Q: What is the target?

A: A DNA-binding transcriptional regulator of the MarR family.

Q: Here is its sequence: MTTDLEALGQAIKRAQYRNHRTMDAALSDVGVSLVQWDALRAIDRMPGASGHDLAVATFQSDQAFGTLATRLVERDLIVRSAGRGRRLVHTLTDTGRAALDGGHEIAAEVLQDLFAPLHEAQRGALMEALAVLTAQETVIATSPATPARESSTTTNGSMPIRVARTV

And here is the starting minibinder, 89 residues long: SEERRAFLEAIKELSRAEDKSGDPNFDAIIDAWFAAKKLYDYFENGGSGDPEADREMAREGRRVLEQALAQIEDPAVRAAIERLIGFLQ

Where do they meet?

A: Mainly where the binder's second helix lies along target Lys13, Arg14, Tyr17, His20, Arg21 and Asp24, continuing toward Thr67 and Arg71. All structures and binding outcomes here are computed predictions, not laboratory measurements.

Q: What is expected from changing binder Glu18 to Trp, Ile29 to Tyr and Trp33 to Asp?

A: Likely weaker binding, so the starting design remains the current lead. Originally, Trp33 rests against target Tyr17, His20 and Arg21, Glu18 pairs with Arg21, and Ile29 grazes Tyr17. The variant cannot be placed reliably. Losing the broad Trp33 ring may contribute, though no change is isolated.

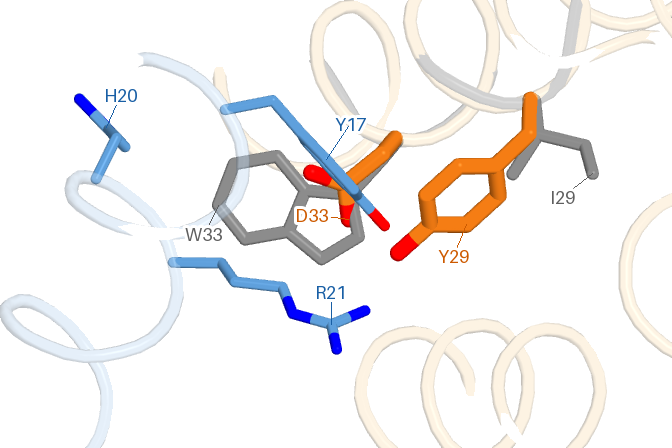
Trp33 to Asp and Ile29 to Tyr, overlaid on the earlier pose, with old side chains gray, new ones orange, and target Tyr17, His20 and Arg21 blue. These views use one predicted model apiece and draw its polar contacts as dashes; the text goes by what most predictions agree on, which may be fewer bonds.

Q: Would Glu2 to Asp, Glu18 to Leu and Met57 to Glu give a firmer hold?

A: Yes, a firmer predicted hold, and all three carry forward. In the first helix, position 18 trades a salt bridge with target Arg21 for packing against Tyr17, whose ring plausibly suits leucine. The other two make no stable contact. As the binder shifts, its Asp27 reaches target Gln10 and its Asp41 meets target Val35.

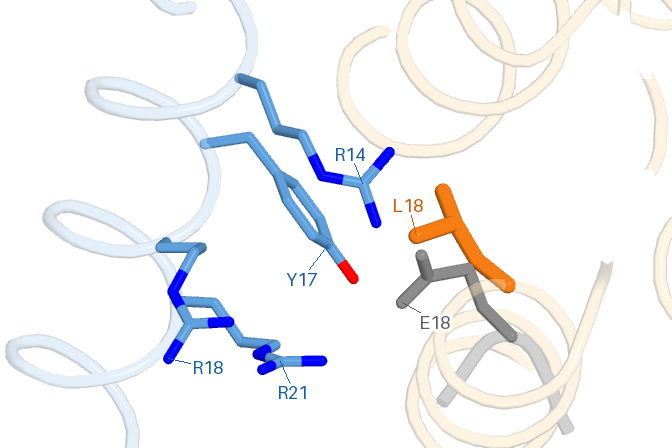
Glu18 to Leu beside target Arg14, Tyr17, Arg18 and Arg21.

Q: Up, down or flat: binding after Glu44 to Asp?

A: Up, by prediction, making this the current lead. The shorter second-helix side chain gives up its salt bridge and only brushes target Arg71, while binder Asn45 regains packing there that the previous variant lost. The shifted fit may outweigh the charge pair.

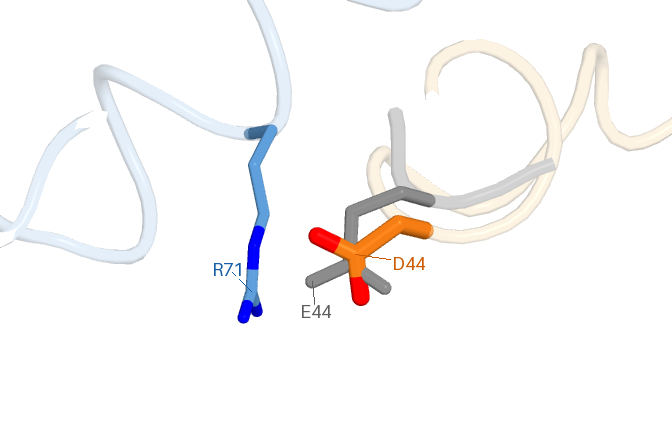
Glu44 to Asp beside target Arg71.

Q: Does the variant with Lys20 to Arg, Ala58 to Val and Glu82 to Arg lose affinity?

A: Yes, predicted affinity falls, so it is dropped. These positions, in a loop and the third and fourth helices, have no lasting target contact before or after. Binder Lys37 gains packing against target Asp24, which doesn't explain the loss.

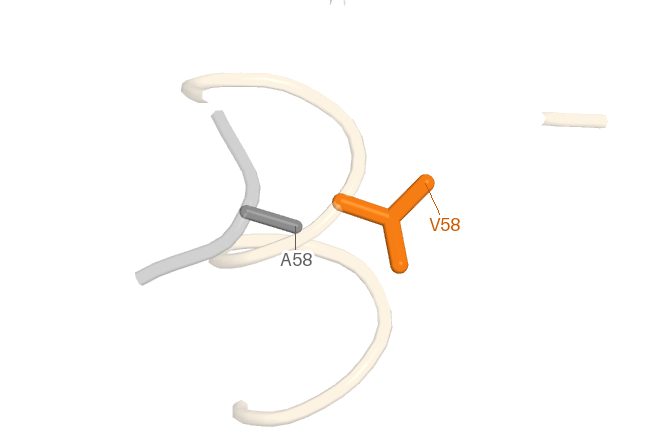
Ala58 to Val, with no target residue near enough to draw.

Q: How should Glu56 to Asp compare with the current lead?

A: Binding is predicted to weaken, and Glu56 stays. This third-helix residue grazes target Ser152, whereas aspartate makes no stable contact. The pose moves, but so faint a contact explains little.

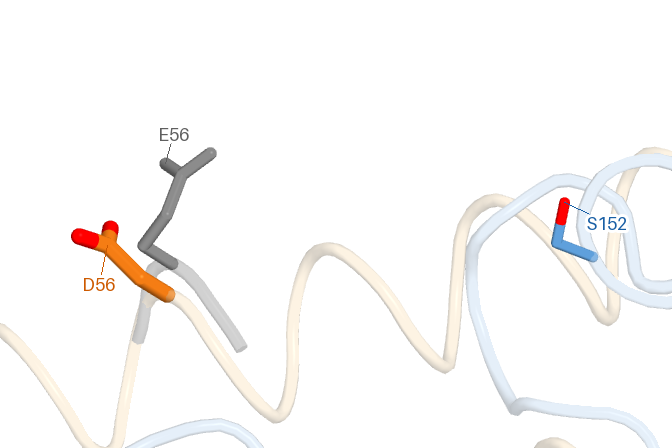
Glu56 to Asp near target Ser152.

Q: Would Asp19 to Ile, Phe26 to Tyr and Tyr42 to Phe tighten the grip?

A: No, the modelled grip is far weaker, and none is kept. In the current lead, Asp19 pairs with target Arg21, Phe26 lies against Arg14, and Tyr42 hydrogen-bonds to Gln63. The variant has no dependable pose, perhaps because it removes both a charge and a bonding hydroxyl.

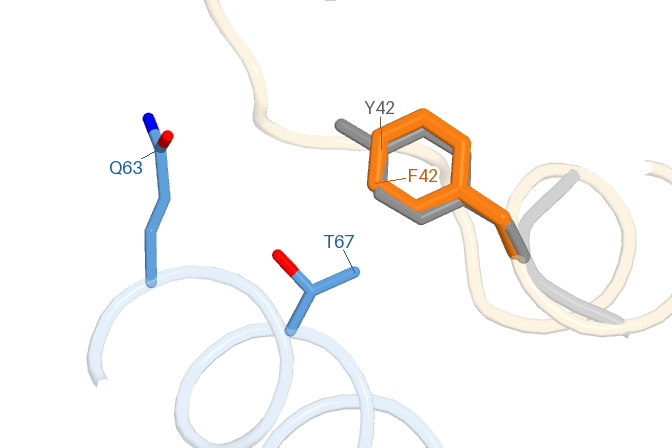
Tyr42 to Phe near target Gln63 and Thr67.

Q: Which way does binding go with Leu69 to Ala?

A: Sharply down in the prediction, so Leu69 stays. Neither side chain has a steady target partner from this third-helix position. Yet the binder shifts, gaining some contacts while its Asp27 and Asp41 lose packing against target Gln10 and Val35. Leucine may support the binder's own fold.

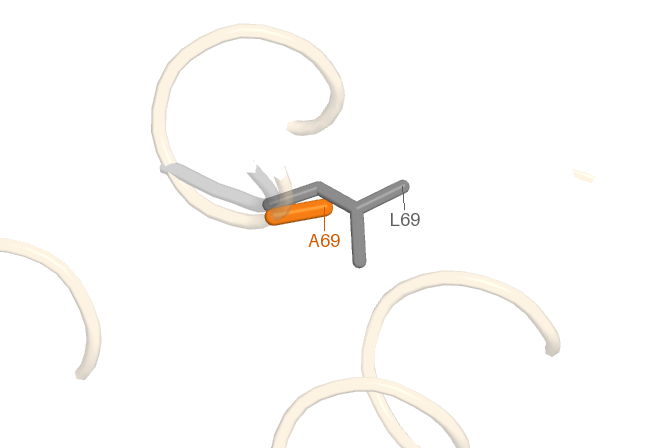
Leu69 to Ala, with the old binder overlaid on the new pose and no target residue near enough to draw.

Q: Is affinity lost with Ser15 to Leu, Lys37 to Arg and Glu60 to Asp?

A: Yes, a large loss is predicted, and the current lead stands. Position 37 keeps its salt bridge to target Asp24, and position 60 still has no stable contact. Position 15 stops brushing target Tyr17 and Arg21, and binder Leu18 leaves Tyr17. Extra bulk at 15 might displace the first helix.

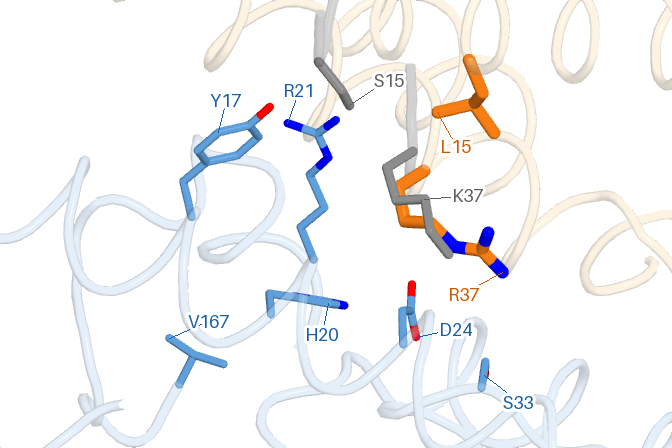
Lys37 to Arg and Ser15 to Leu, with target residues including Tyr17, His20, Arg21 and Asp24.

Q: What is the outlook for Phe26 to Met, Gly49 to Asp and Asp54 to Gln?

A: Stronger predicted binding, and this becomes the current lead. Flexible methionine lies against target Arg14, as phenylalanine does. Positions 49 and 54, in a loop and the third helix, have no consistent target partner. The shifted pose adds packing between binder Lys37 and target Asp24, plus a hydrogen bond from binder Glu57 to target Ser61. These may help, but no single change can take credit.

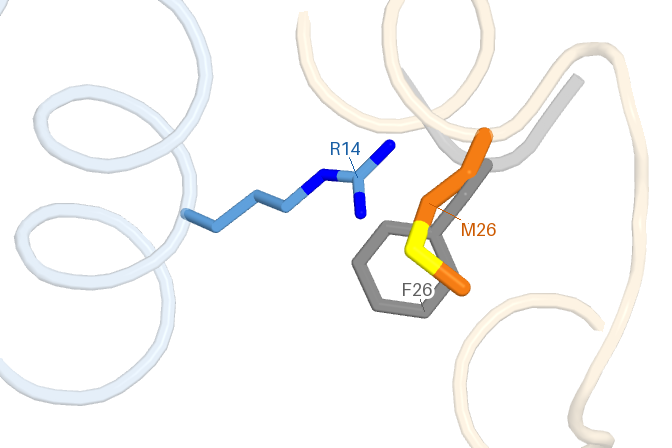
Phe26 to Met beside target Arg14.

Q: Would the binder hold more firmly with Asp31 to Glu, Lys38 to Ala and Tyr42 to Arg?

A: No, far less firmly by prediction, so these second-helix changes are discarded. Beforehand, Asp31 pairs with target Lys13, Lys38 hydrogen-bonds to Asn156, and Tyr42 now sits against Ala64 and Thr67. Afterward, no reliable pose emerges, possibly because three attachment points change together.

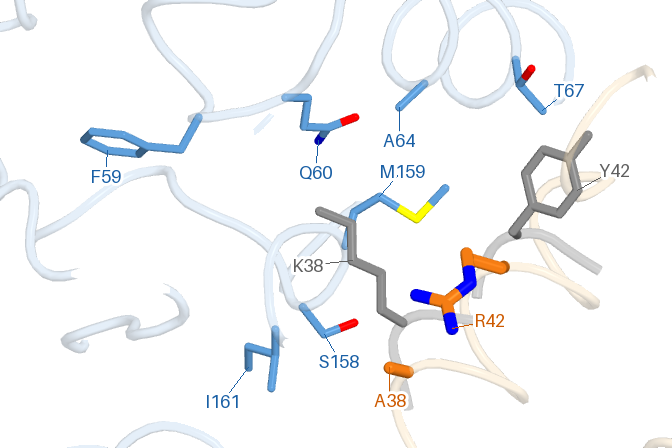
Tyr42 to Arg and Lys38 to Ala, with target residues including Phe59, Ala64 and Thr67.

Q: Up, down or flat with Asp31 to Gln, Trp33 to Val and Phe34 to His?

A: Predicted binding is far down, and nothing carries forward. The current lead's Phe34 touches target Gln16, Tyr17, His20 and Gly157, beside the patch that binder Trp33 covers. The variant's placement is uncertain. Reduced hydrophobic coverage and losing the charge facing target Lys13 are plausible causes.

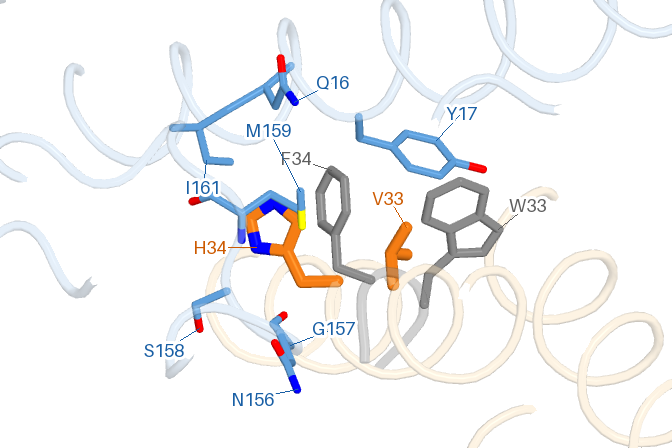
Phe34 to His and Trp33 to Val, overlaid on the earlier pose, with target residues including Gln16, Tyr17 and Gly157.

Q: Do Ser15 to Leu, Lys20 to Asp and Glu57 to Ile cost affinity?

A: Yes, computed affinity drops greatly, so they are set aside. Isoleucine cannot keep the hydrogen bond to target Ser61, while position 20 still lacks a target partner. Binder Tyr42 loses target Thr67, and binder Leu18 again loses target Tyr17, as in the other Leu15 variant.

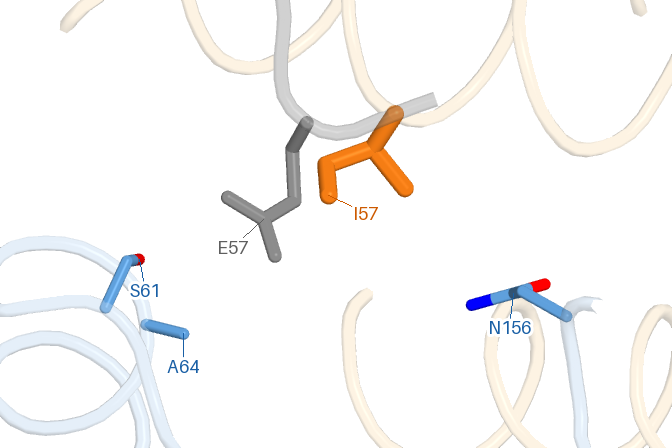
Glu57 to Ile near target Ser61, Ala64 and Asn156.

Q: What is expected of Asp31 to Tyr, Trp33 to Ile and Phe34 to Gln?

A: Much weaker predicted binding, leaving the current lead in place. No trustworthy pose results. The acid facing target Lys13 and both rings against Tyr17 and His20 are gone, and a new ring at binder position 31 apparently cannot compensate.

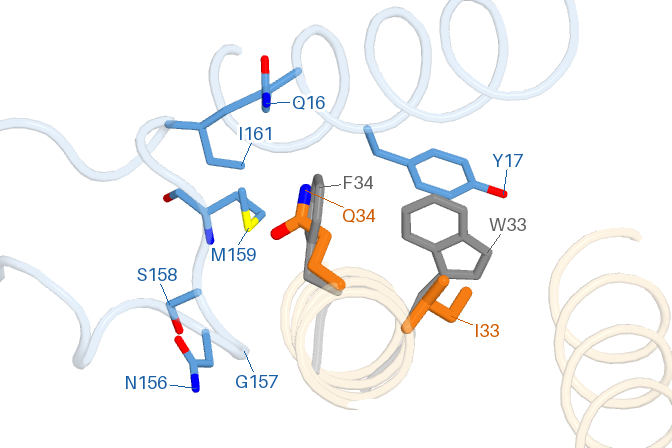
Phe34 to Gln and Trp33 to Ile, overlaid on the earlier pose, with target residues including Gln16, Tyr17 and Gly157.

Q: Would Ile30 to Leu, Lys37 to Arg and Glu57 to Gln strengthen the hold?

A: No, the expected hold is far weaker, and none is retained. Position 30 still contacts target Lys13, Arg14 and Tyr17, while position 37 keeps Asp24 and adds His20. However, the bond to target Ser61 disappears, and binder Tyr42 leaves target Ala64 and Thr67. Even conservative swaps may disturb the fit elsewhere.

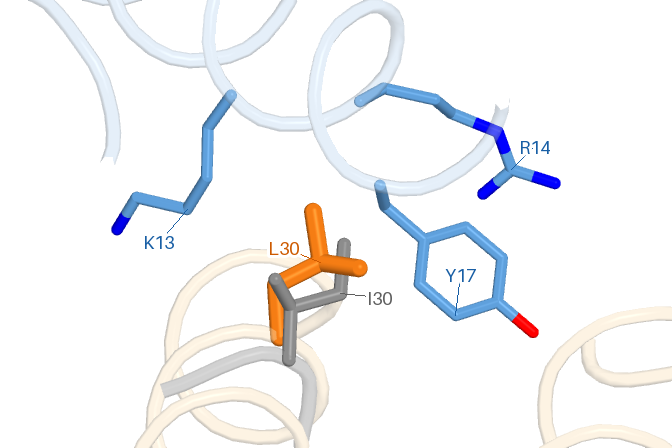
Ile30 to Leu beside target Lys13, Arg14 and Tyr17.

Q: Does binding rise, fall or stay level with Ser15 to Asp, Met26 to Gln and Asp41 to Leu?

A: It falls steeply in the prediction, so the current lead stays. Asp15 turns light touches into bonds with target Tyr17 and Arg21. Gln26 replaces packing against target Arg14 with a hydrogen bond, and Leu41 keeps target Val35 while removing a like charge near Asp24. That sounds favorable, but binder Lys37 and Tyr42 both lose packing, which may matter more.

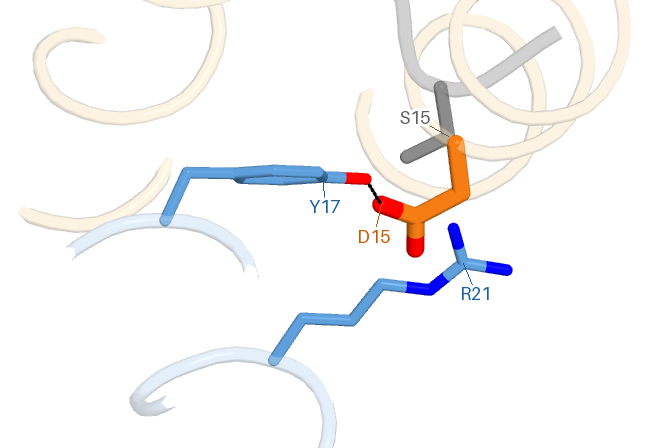
Ser15 to Asp beside target Tyr17 and Arg21.

Q: Does the Tyr42 to Met variant lose affinity?

A: Yes, heavily by prediction, so Tyr42 remains. Methionine doesn't maintain the packing against target Ala64 and Thr67, and binder Asp41, Asn45 and Gly47 lose contacts with target Val35, Leu68 and Thr67, respectively. Tyrosine seems to steady this end of the interface.

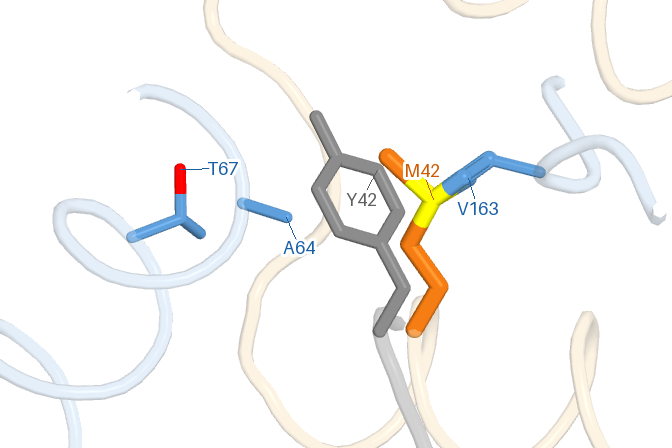
Tyr42 to Met near target Ala64, Thr67 and Val163.

Q: Which design comes out best overall?

A: The one combining Glu2 to Asp, Glu18 to Leu, Phe26 to Met, Glu44 to Asp, Gly49 to Asp, Asp54 to Gln and Met57 to Glu. It is predicted to bind far better than the start, with a confidently modelled interface.

Its sequence is: SDERRAFLEAIKELSRALDKSGDPNMDAIIDAWFAAKKLYDYFDNGGSDDPEAQREEAREGRRVLEQALAQIEDPAVRAAIERLIGFLQ

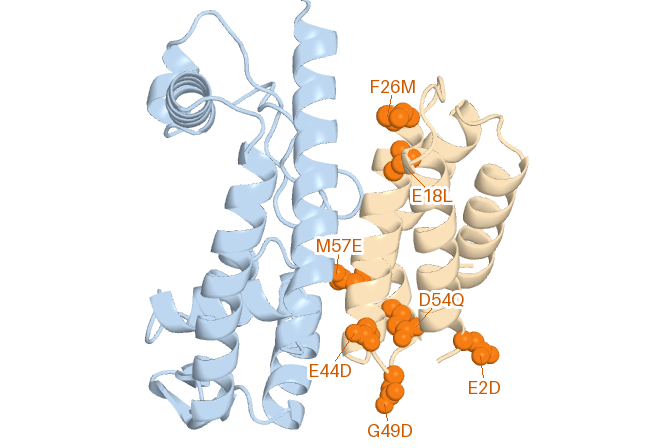
The whole final complex, with the target pale blue, the binder pale orange and side chains that differ from the start as orange spheres.

Q: What does this target want from a binder?

A: The predictions favor hydrophobic coverage of the target helix bearing Tyr17: aromatic rings at binder positions 33 and 34, supported by Leu18, Met26 and Ile30. Complementary charges surround them, with binder Asp19, Asp27, Asp31 and Lys37 facing target Arg21, Arg14, Lys13 and Asp24, respectively. Binder Glu57 adds a hydrogen bond to target Ser61. These preferences rest on modelled contacts and grouped changes.

Single changes give clearer support for binder Tyr42, the shorter acid at 44, and keeping Glu56 and Leu69 despite little or no target contact. The predictions discourage stripping out the central rings, combinations containing Leu15 or Arg37, and gaining polar bonds at the expense of existing packing.